User: The target is UPF0102 protein SAMN03159341_106202 from Paenibacillus: MNKQLTRKQLGALGEELAWTYLEEQHYELIEKNWRCRTGEIDLIVMEDSCLVFVEVRTRSGSPLFGTPQESVNAKKQQQVMETAQFYVHRYQKQHLQLRFDVISIITTKTGTQVSLNHLVNAF
The starting nanobody is: EVQLVESGGGLVQPGGSLTLSCAASGFITDIYFAAWYRQAPGKKRELVAFIYVGGFRNYMDSVKGRFTISRDNAKNSVYLQMNSLRAEDTAVYYCAAFTLEVLERSWGQGTLVTVSS

Predicted structure:
């Protein structure tokens, strides 16, 4: 029981794992947990000249049976896209292509990574 | 509240070896994820190796087979054994750790490794 992560810890760990994965894939980290009035973006990274906004989703679960990959619902997609537009305007990034990705991570209850799935252009 | 102190850097000739140490202190119960990064002058900081509490570890391609990351949970310490050093390994090496007490990546101040004839 003492070894199980809280939801807050699991979320923070998932973002850390996602960031490490993207570093291994040669993405450049621009921002982590960027906020404005409309919401928060988990990771903002650069791949070549493409500005990528990443939603990180982390769950603990059994490795024996895959869980269905749950898409980001339409309300969350709109929130992320709106928040991304504020970022683009504030930092004058209108010249870049934009992309929205999802990284889904499953861990054990103690936080060992079981799987990581990177959905490019997820919405 | 978590402090990371690197040590073990220095000047070594090509083909030589060094062991870097990273000691974590402060209010912590466990190092959940730890990594070594390096930054050569004028270059971006890059991930070298990482290890997490479950024992999984990985390395950048150019150091595989030469570098070994390890941890000692009782001492809250992380090590990087560097063998067969090359001039391209010259950099400031930084320890990074993620702990359940802080919930964000903490960084040390770095230790210089110079590989030169």
């Amino acid at each position: 029981m003492n070894k199980q992560l809280t939801r807050k810890q699991l979320g923070a760990l998932g973002e850390e794992l996602a960031w490490t994965y993207l570093e291994e894939q040669h993405y450049e980290l621009i921002e982590k947990n960027w906020r404005c009035r409309t919401g928060e973006i988990d990771l903002i990274v650069m791949e070549d000249s493409c500005l990528v906004f990443v939603e990180v989703r982390t769950r603990s679960g059994s490795p024996l049976f895959g869980t269905p990959q749950e898409s980001v619902n339409a309300k969350k997609q709109q929130q992320v896209m709106e928040t991304a537009q504020f970022y683009v305007h504030r930092y004058q990034k209108q010249h870049l292509q934009l992309r929205f990705d999802v990284i889904s991570i499953i861990t054990t209850k103690t936080g060992t990574q079981v799987s990581l799935n990177h959905l490019v252009n997820a919405f | 509240e978590v402090q990371l102190v690197e040590s073990g850097g220095g000047l070594v000739q090509p083909g030589g070896s060094l062991t870097l140490s990273c000691a974590a202190s402060g209010f912590i119960t466990d190092i959940y994820f730890a990594a070594w990064y390096r930054q050569a002058p004028g270059k971006k900081r890059e991930l070298v190796a990482f290890i997490y509490v479950g024992g999984f570890r990985n390395y950048m391609d150019s150091v595989k087979g030469r570098f070994t990351i390890s941890r000692d949970n009782a001492k809250n310490s992380v090590y990087l054994q560097m063998n067969s050093l090359r001039a391209e390994d010259t950099a400031v090496y930084y320890c990074a750790a993620f702990t359940l007490e802080v919930l964000e990546r903490s960084w040390g101040q770095g230790t210089l490794v110079t590989v030169s004839s």
Where do they meet?

Reply: Mainly along the target's helical stretch from K8 to E24, plus loop residues L5, T110 and G111. All structures and binding effects here, however plausible, are computed rather than measured. Each candidate is compared with the parent, the best design so far.

User: Binder Y32 in CDR1 touches target L5 and L13 and hydrogen-bonds to the T110 and G111 backbone. Does Y32D tighten or loosen the modelled complex?

Reply: It loosens it greatly, leaving no reliable pose. Aspartate is probably too short and too charged to replace a ring beside leucines.

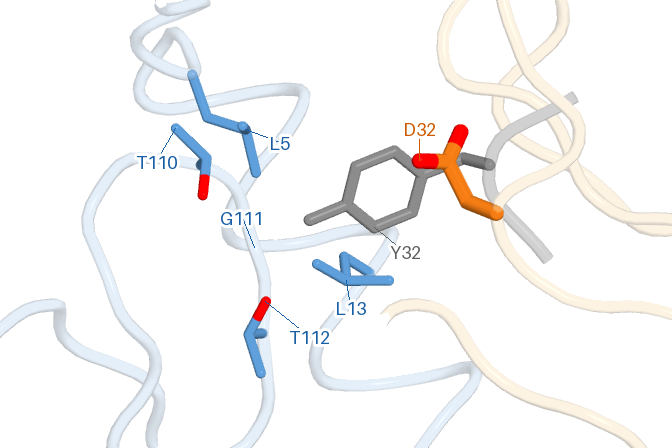
Y32D, with the old side chain gray, the new one orange, and target L5, L13 and T110–T112 blue. In every panel, a dashed line is a polar contact in that particular model; a bond that most other predictions lack is treated as absent in the text.

User: Binder F98 in CDR3 rests on target A12, L13 and E16. Should Y32F with F98R go into affinity maturation?

Reply: No; predicted binding suffers badly, with no convincing placement. Losing the hydroxyl or putting charge against the helix could each be responsible.

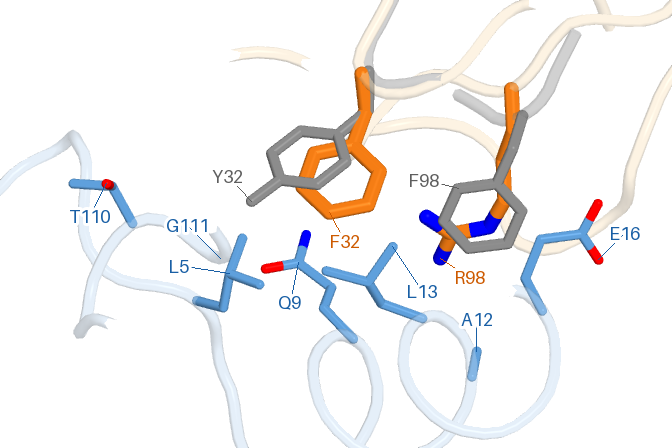
Y32F and F98R overlaid on the parent's pose, near target A12, L13, E16 and T110.

User: Binder L103 in CDR3 contacts target K8, Q9 and A12. After Y32L with L103M, does binding go down?

Reply: Yes, it is predicted to fall. L32 only grazes target L5 and L13 and loses the backbone hydrogen bonds, while M103 loses target A12. Either may contribute.

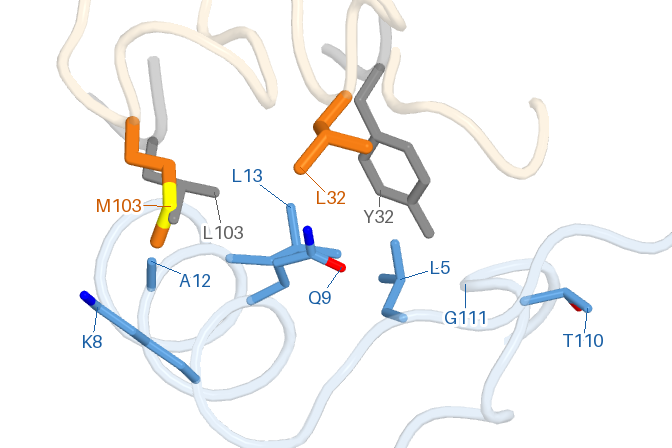
Y32L and L103M near target L5, K8, Q9, A12 and L13.

User: Binder G54 in CDR2 brushes target T112. Does G54N tighten or loosen the complex?

Reply: It tightens the modelled complex, giving a new parent. N54 also just brushes that threonine, so the contacts do not explain the gain.

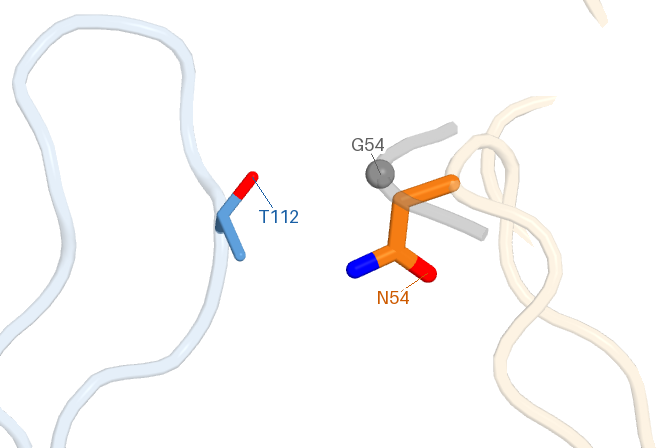
G54N beside target T112.

User: Binder F33 in CDR1 touches target T20, while R57 in CDR2 has no lasting contact. Should F33I with R57I go forward?

Reply: Yes; predicted binding improves, and both join the parent. I33 meets target E16 and L17, while I57 stays unengaged. A branched side chain may fit the helix better, but neither mutation is tested alone.

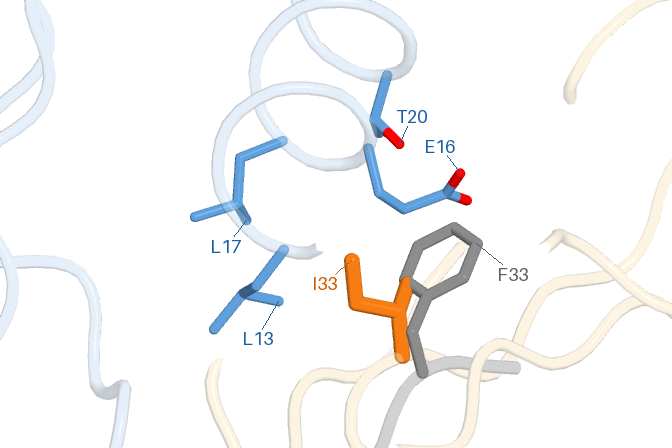
F33I near target L13, E16, L17 and T20.

User: Binder L100 in CDR3 lies against target L5 and Q9. Does L100S lower binding?

Reply: Yes, predicted binding drops sharply, and no dependable pose emerges. Small, polar serine probably cannot replace leucine's packing.

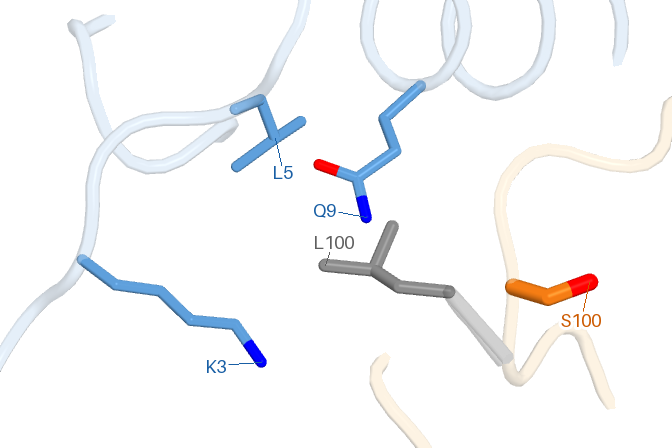
L100S overlaid on the parent's pose, near target K3, L5 and Q9.

User: Binder F50 in CDR2 covers target T20 and E24, and F98 covers target A12, L13 and E16. Does F50W with F98W tighten the complex?

Reply: No, the modelled complex loosens. Both tryptophans keep the same partners, so the contacts offer little explanation, though extra bulk may fit less well.

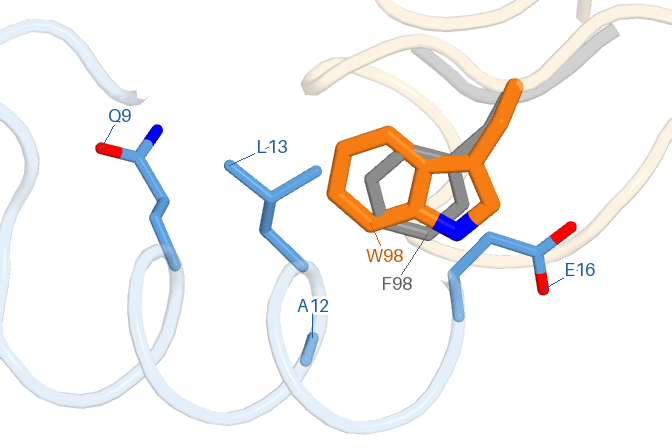
F98W near target Q9, A12, L13 and E16.

User: Binder E101 in CDR3 has no regular target partner. Is E101Q worth including?

Reply: It is optional; predicted binding is about the same, and the parent stays. Q101 also lacks a partner, which probably makes the charge unimportant.

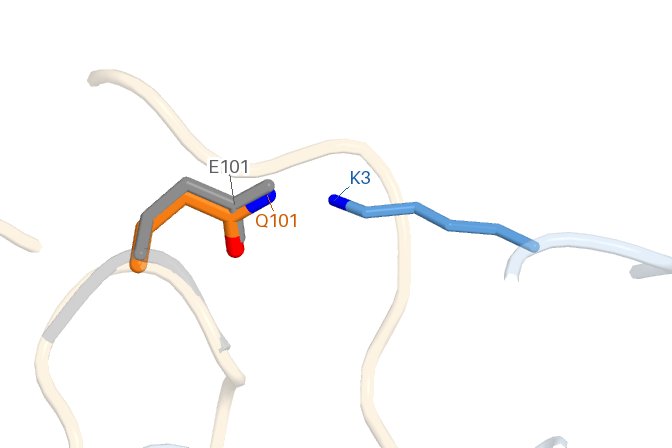
E101Q with target K3.

User: Binder Y32 now touches target L13, T110 and G111, and I33 touches target E16 and L17. Does binding fall after Y32D with I33A?

Reply: Yes, steeply in the prediction, with no trustworthy pose. Y32D is already damaging alone, so alanine's share is unknown.

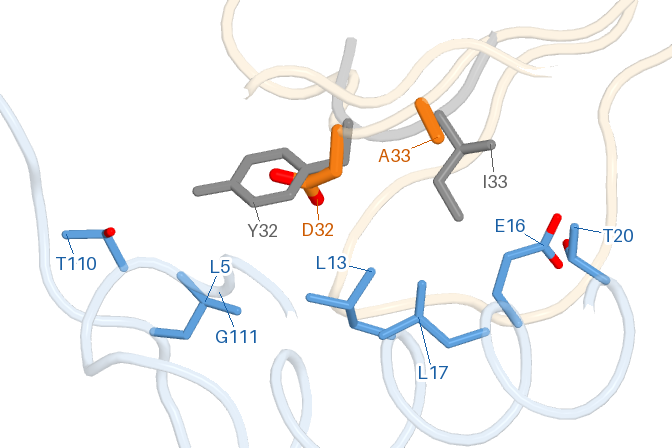
Y32D and I33A overlaid on the parent's pose, near target L13, E16, L17 and T110.

User: Binder R105 in CDR3 forms salt bridges with target E16 and E23, hydrogen-bonds to T20 and touches W19. Does R105G tighten or loosen the complex?

Reply: It loosens the modelled complex severely, leaving its arrangement uncertain. Glycine has no side chain to make those interactions, suggesting that arginine is an anchor.

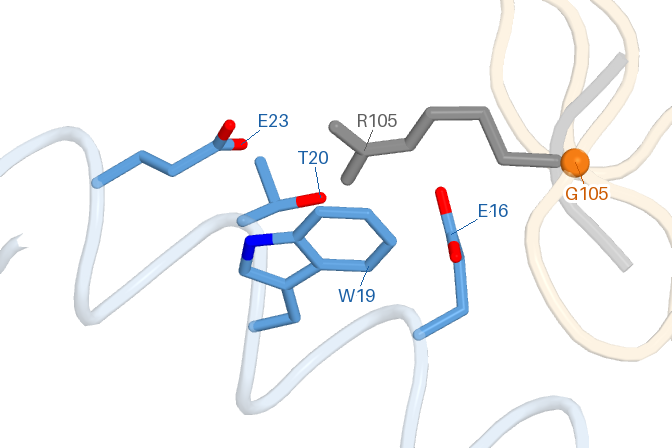
R105G overlaid on the parent's pose, near target E16, W19, T20 and E23.

User: Binder T29 in CDR1 grazes target K3, and N58 in CDR2 hydrogen-bonds to target E24. Should T29S with N58K advance?

Reply: They are optional; expected binding hardly changes, and the parent stays. S29 keeps the faint contact, and K58 forms a salt bridge with target E24. The cost of shedding water may offset that attraction.

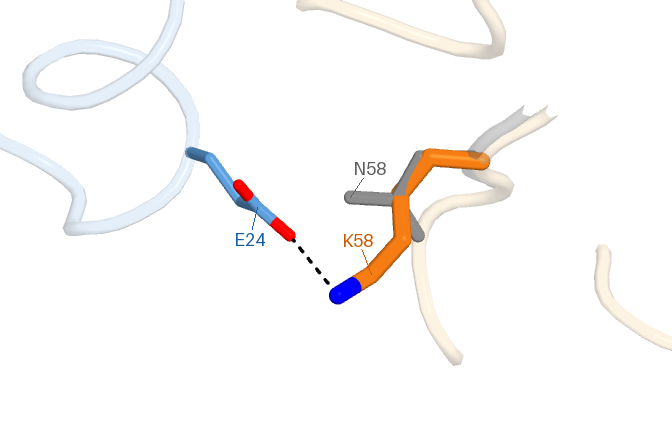
N58K beside target E24.

User: Binder Y32 hydrogen-bonds to the target's T110 backbone, and L100 meets target L5 and Q9. Does Y32F with L100D reduce binding?

Reply: Yes, predicted binding falls heavily, and no credible pose remains. Phenylalanine lacks the hydroxyl and aspartate replaces nonpolar packing with charge, so either could hurt.

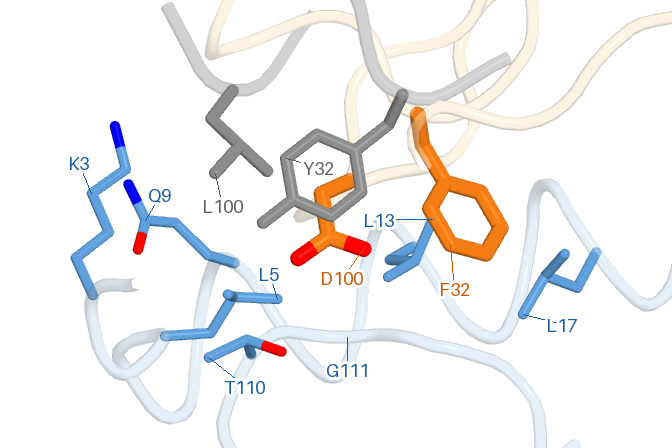
Y32F and L100D overlaid on the parent's pose, near target L5, Q9, L13 and T110.

User: Binder Y52 in CDR2 leans on target L17, and F98 on target A12, L13 and E16. Does Y52Q with F98R tighten or loosen the complex?

Reply: The modelled complex is much looser, with no settled orientation. Both mutations trade rings for polar groups near target leucines, a plausible cost that cannot be assigned to either alone.

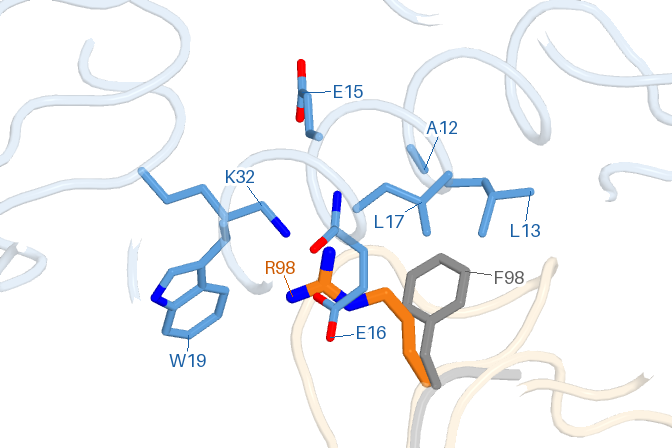
F98R overlaid on the parent's pose, near target A12, L13 and E16.

User: With binder Y52 on target L17 and N58 bonded to target E24, should Y52L with N58V go into maturation?

Reply: Yes; predicted binding rises, and this becomes the parent. L52 contacts target L17 and Q113, while binder V58 and M60 rest against target E24. Better packing may outweigh the lost hydrogen bond.

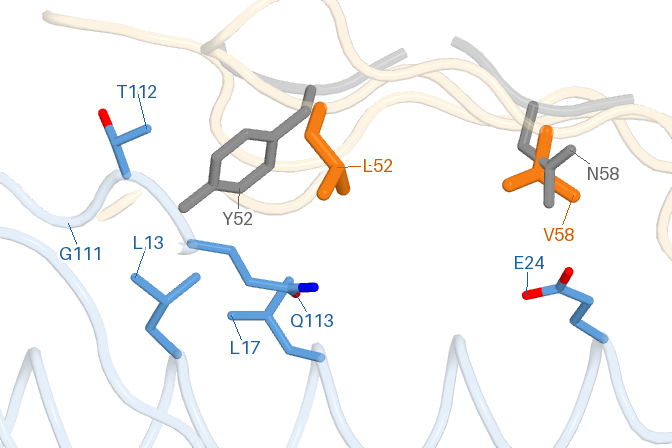
Y52L and N58V near target L17, E24 and Q113.

User: Binder L52 touches target L17 and Q113, and R105 engages target E16, T20 and E23. Does binding go down after L52D with R105K?

Reply: Yes, far down in the prediction. D52 exchanges its packing for a hydrogen bond to target T112, and K105 keeps only the salt bridge to target E16. Both losses may matter, and charge alone seems not to reproduce arginine's network.

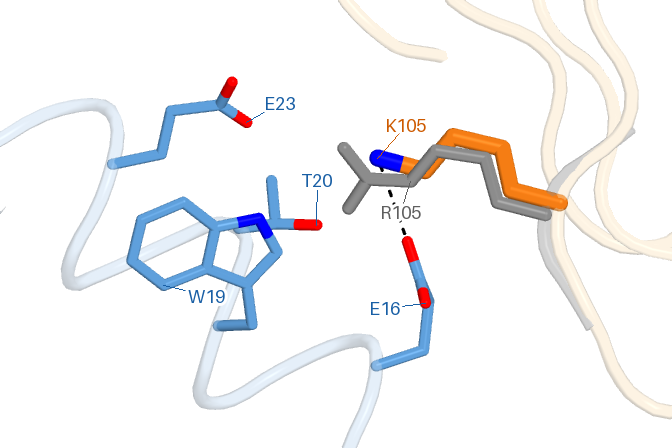
R105K near target E16, W19, T20 and E23.

User: Does L52Y, replacing that same leucine against target L17 and Q113, tighten or loosen the complex?

Reply: It loosens the modelled complex. Y52 keeps target L17 and hydrogen-bonds to T20 but loses Q113, while binder R105 loses its own bond to target T20. Tyrosine may disturb its neighbours, and this single reversal supports leucine here.

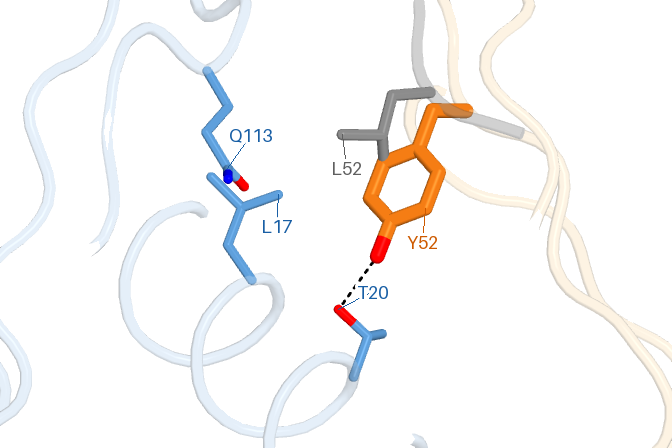
L52Y near target L17, T20 and Q113.

User: Binder Y32 engages target L13, T110 and G111, while V53 in CDR2 skims target G111 and T112. Should Y32D with V53N go forward?

Reply: No; predicted binding is far weaker. The nanobody shifts, and neither new residue holds a contact. Losing the tyrosine is probably enough to explain it.

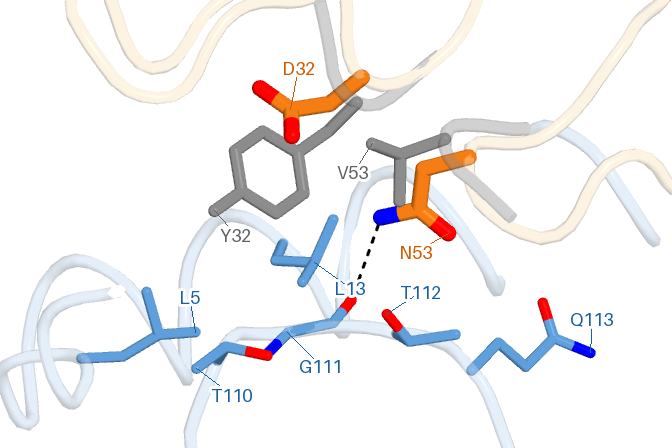
Y32D and V53N near target L13 and T110–Q113.

User: Which design is best overall?

Reply: The one carrying F33I, Y52L, G54N, R57I and N58V. Its predicted binding is far better than the start's, with moderate confidence in the interface.

Its sequence is: EVQLVESGGGLVQPGGSLTLSCAASGFITDIYIAAWYRQAPGKKRELVAFILVNGFIVYMDSVKGRFTISRDNAKNSVYLQMNSLRAEDTAVYYCAAFTLEVLERSWGQGTLVTVSS

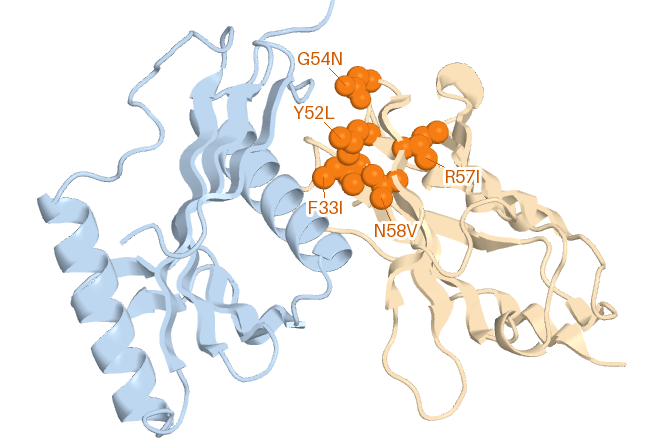
The final complex, with the target pale blue, the binder pale orange, and side chains that differ from the start as orange spheres.

User: What does this target want from a binder?

Reply: The predictions favor binder Y32, linking target L13 to the T110 backbone, and binder R105, joining target E16, T20 and E23. They also favor leucine at binder 100, against target L5 and Q9, and at 52, against target L17 and Q113. Binder N54 is preferred for unclear reasons.

Nonpolar binder I33, F50, V58, F98 and L103 line the helix, though their mutations are only tested in pairs. Framework Y37 and K44 meet target E23 and E28 and remain untested.

The predictions argue against aspartate at binder 32, serine at 100, glycine at 105 and tyrosine at 52. Less certainly, they disfavor arginine at 98 and paired tryptophans at 50 and 98. They favor well-fitted packing around the anchors over simply adding a hydrogen bond or salt bridge.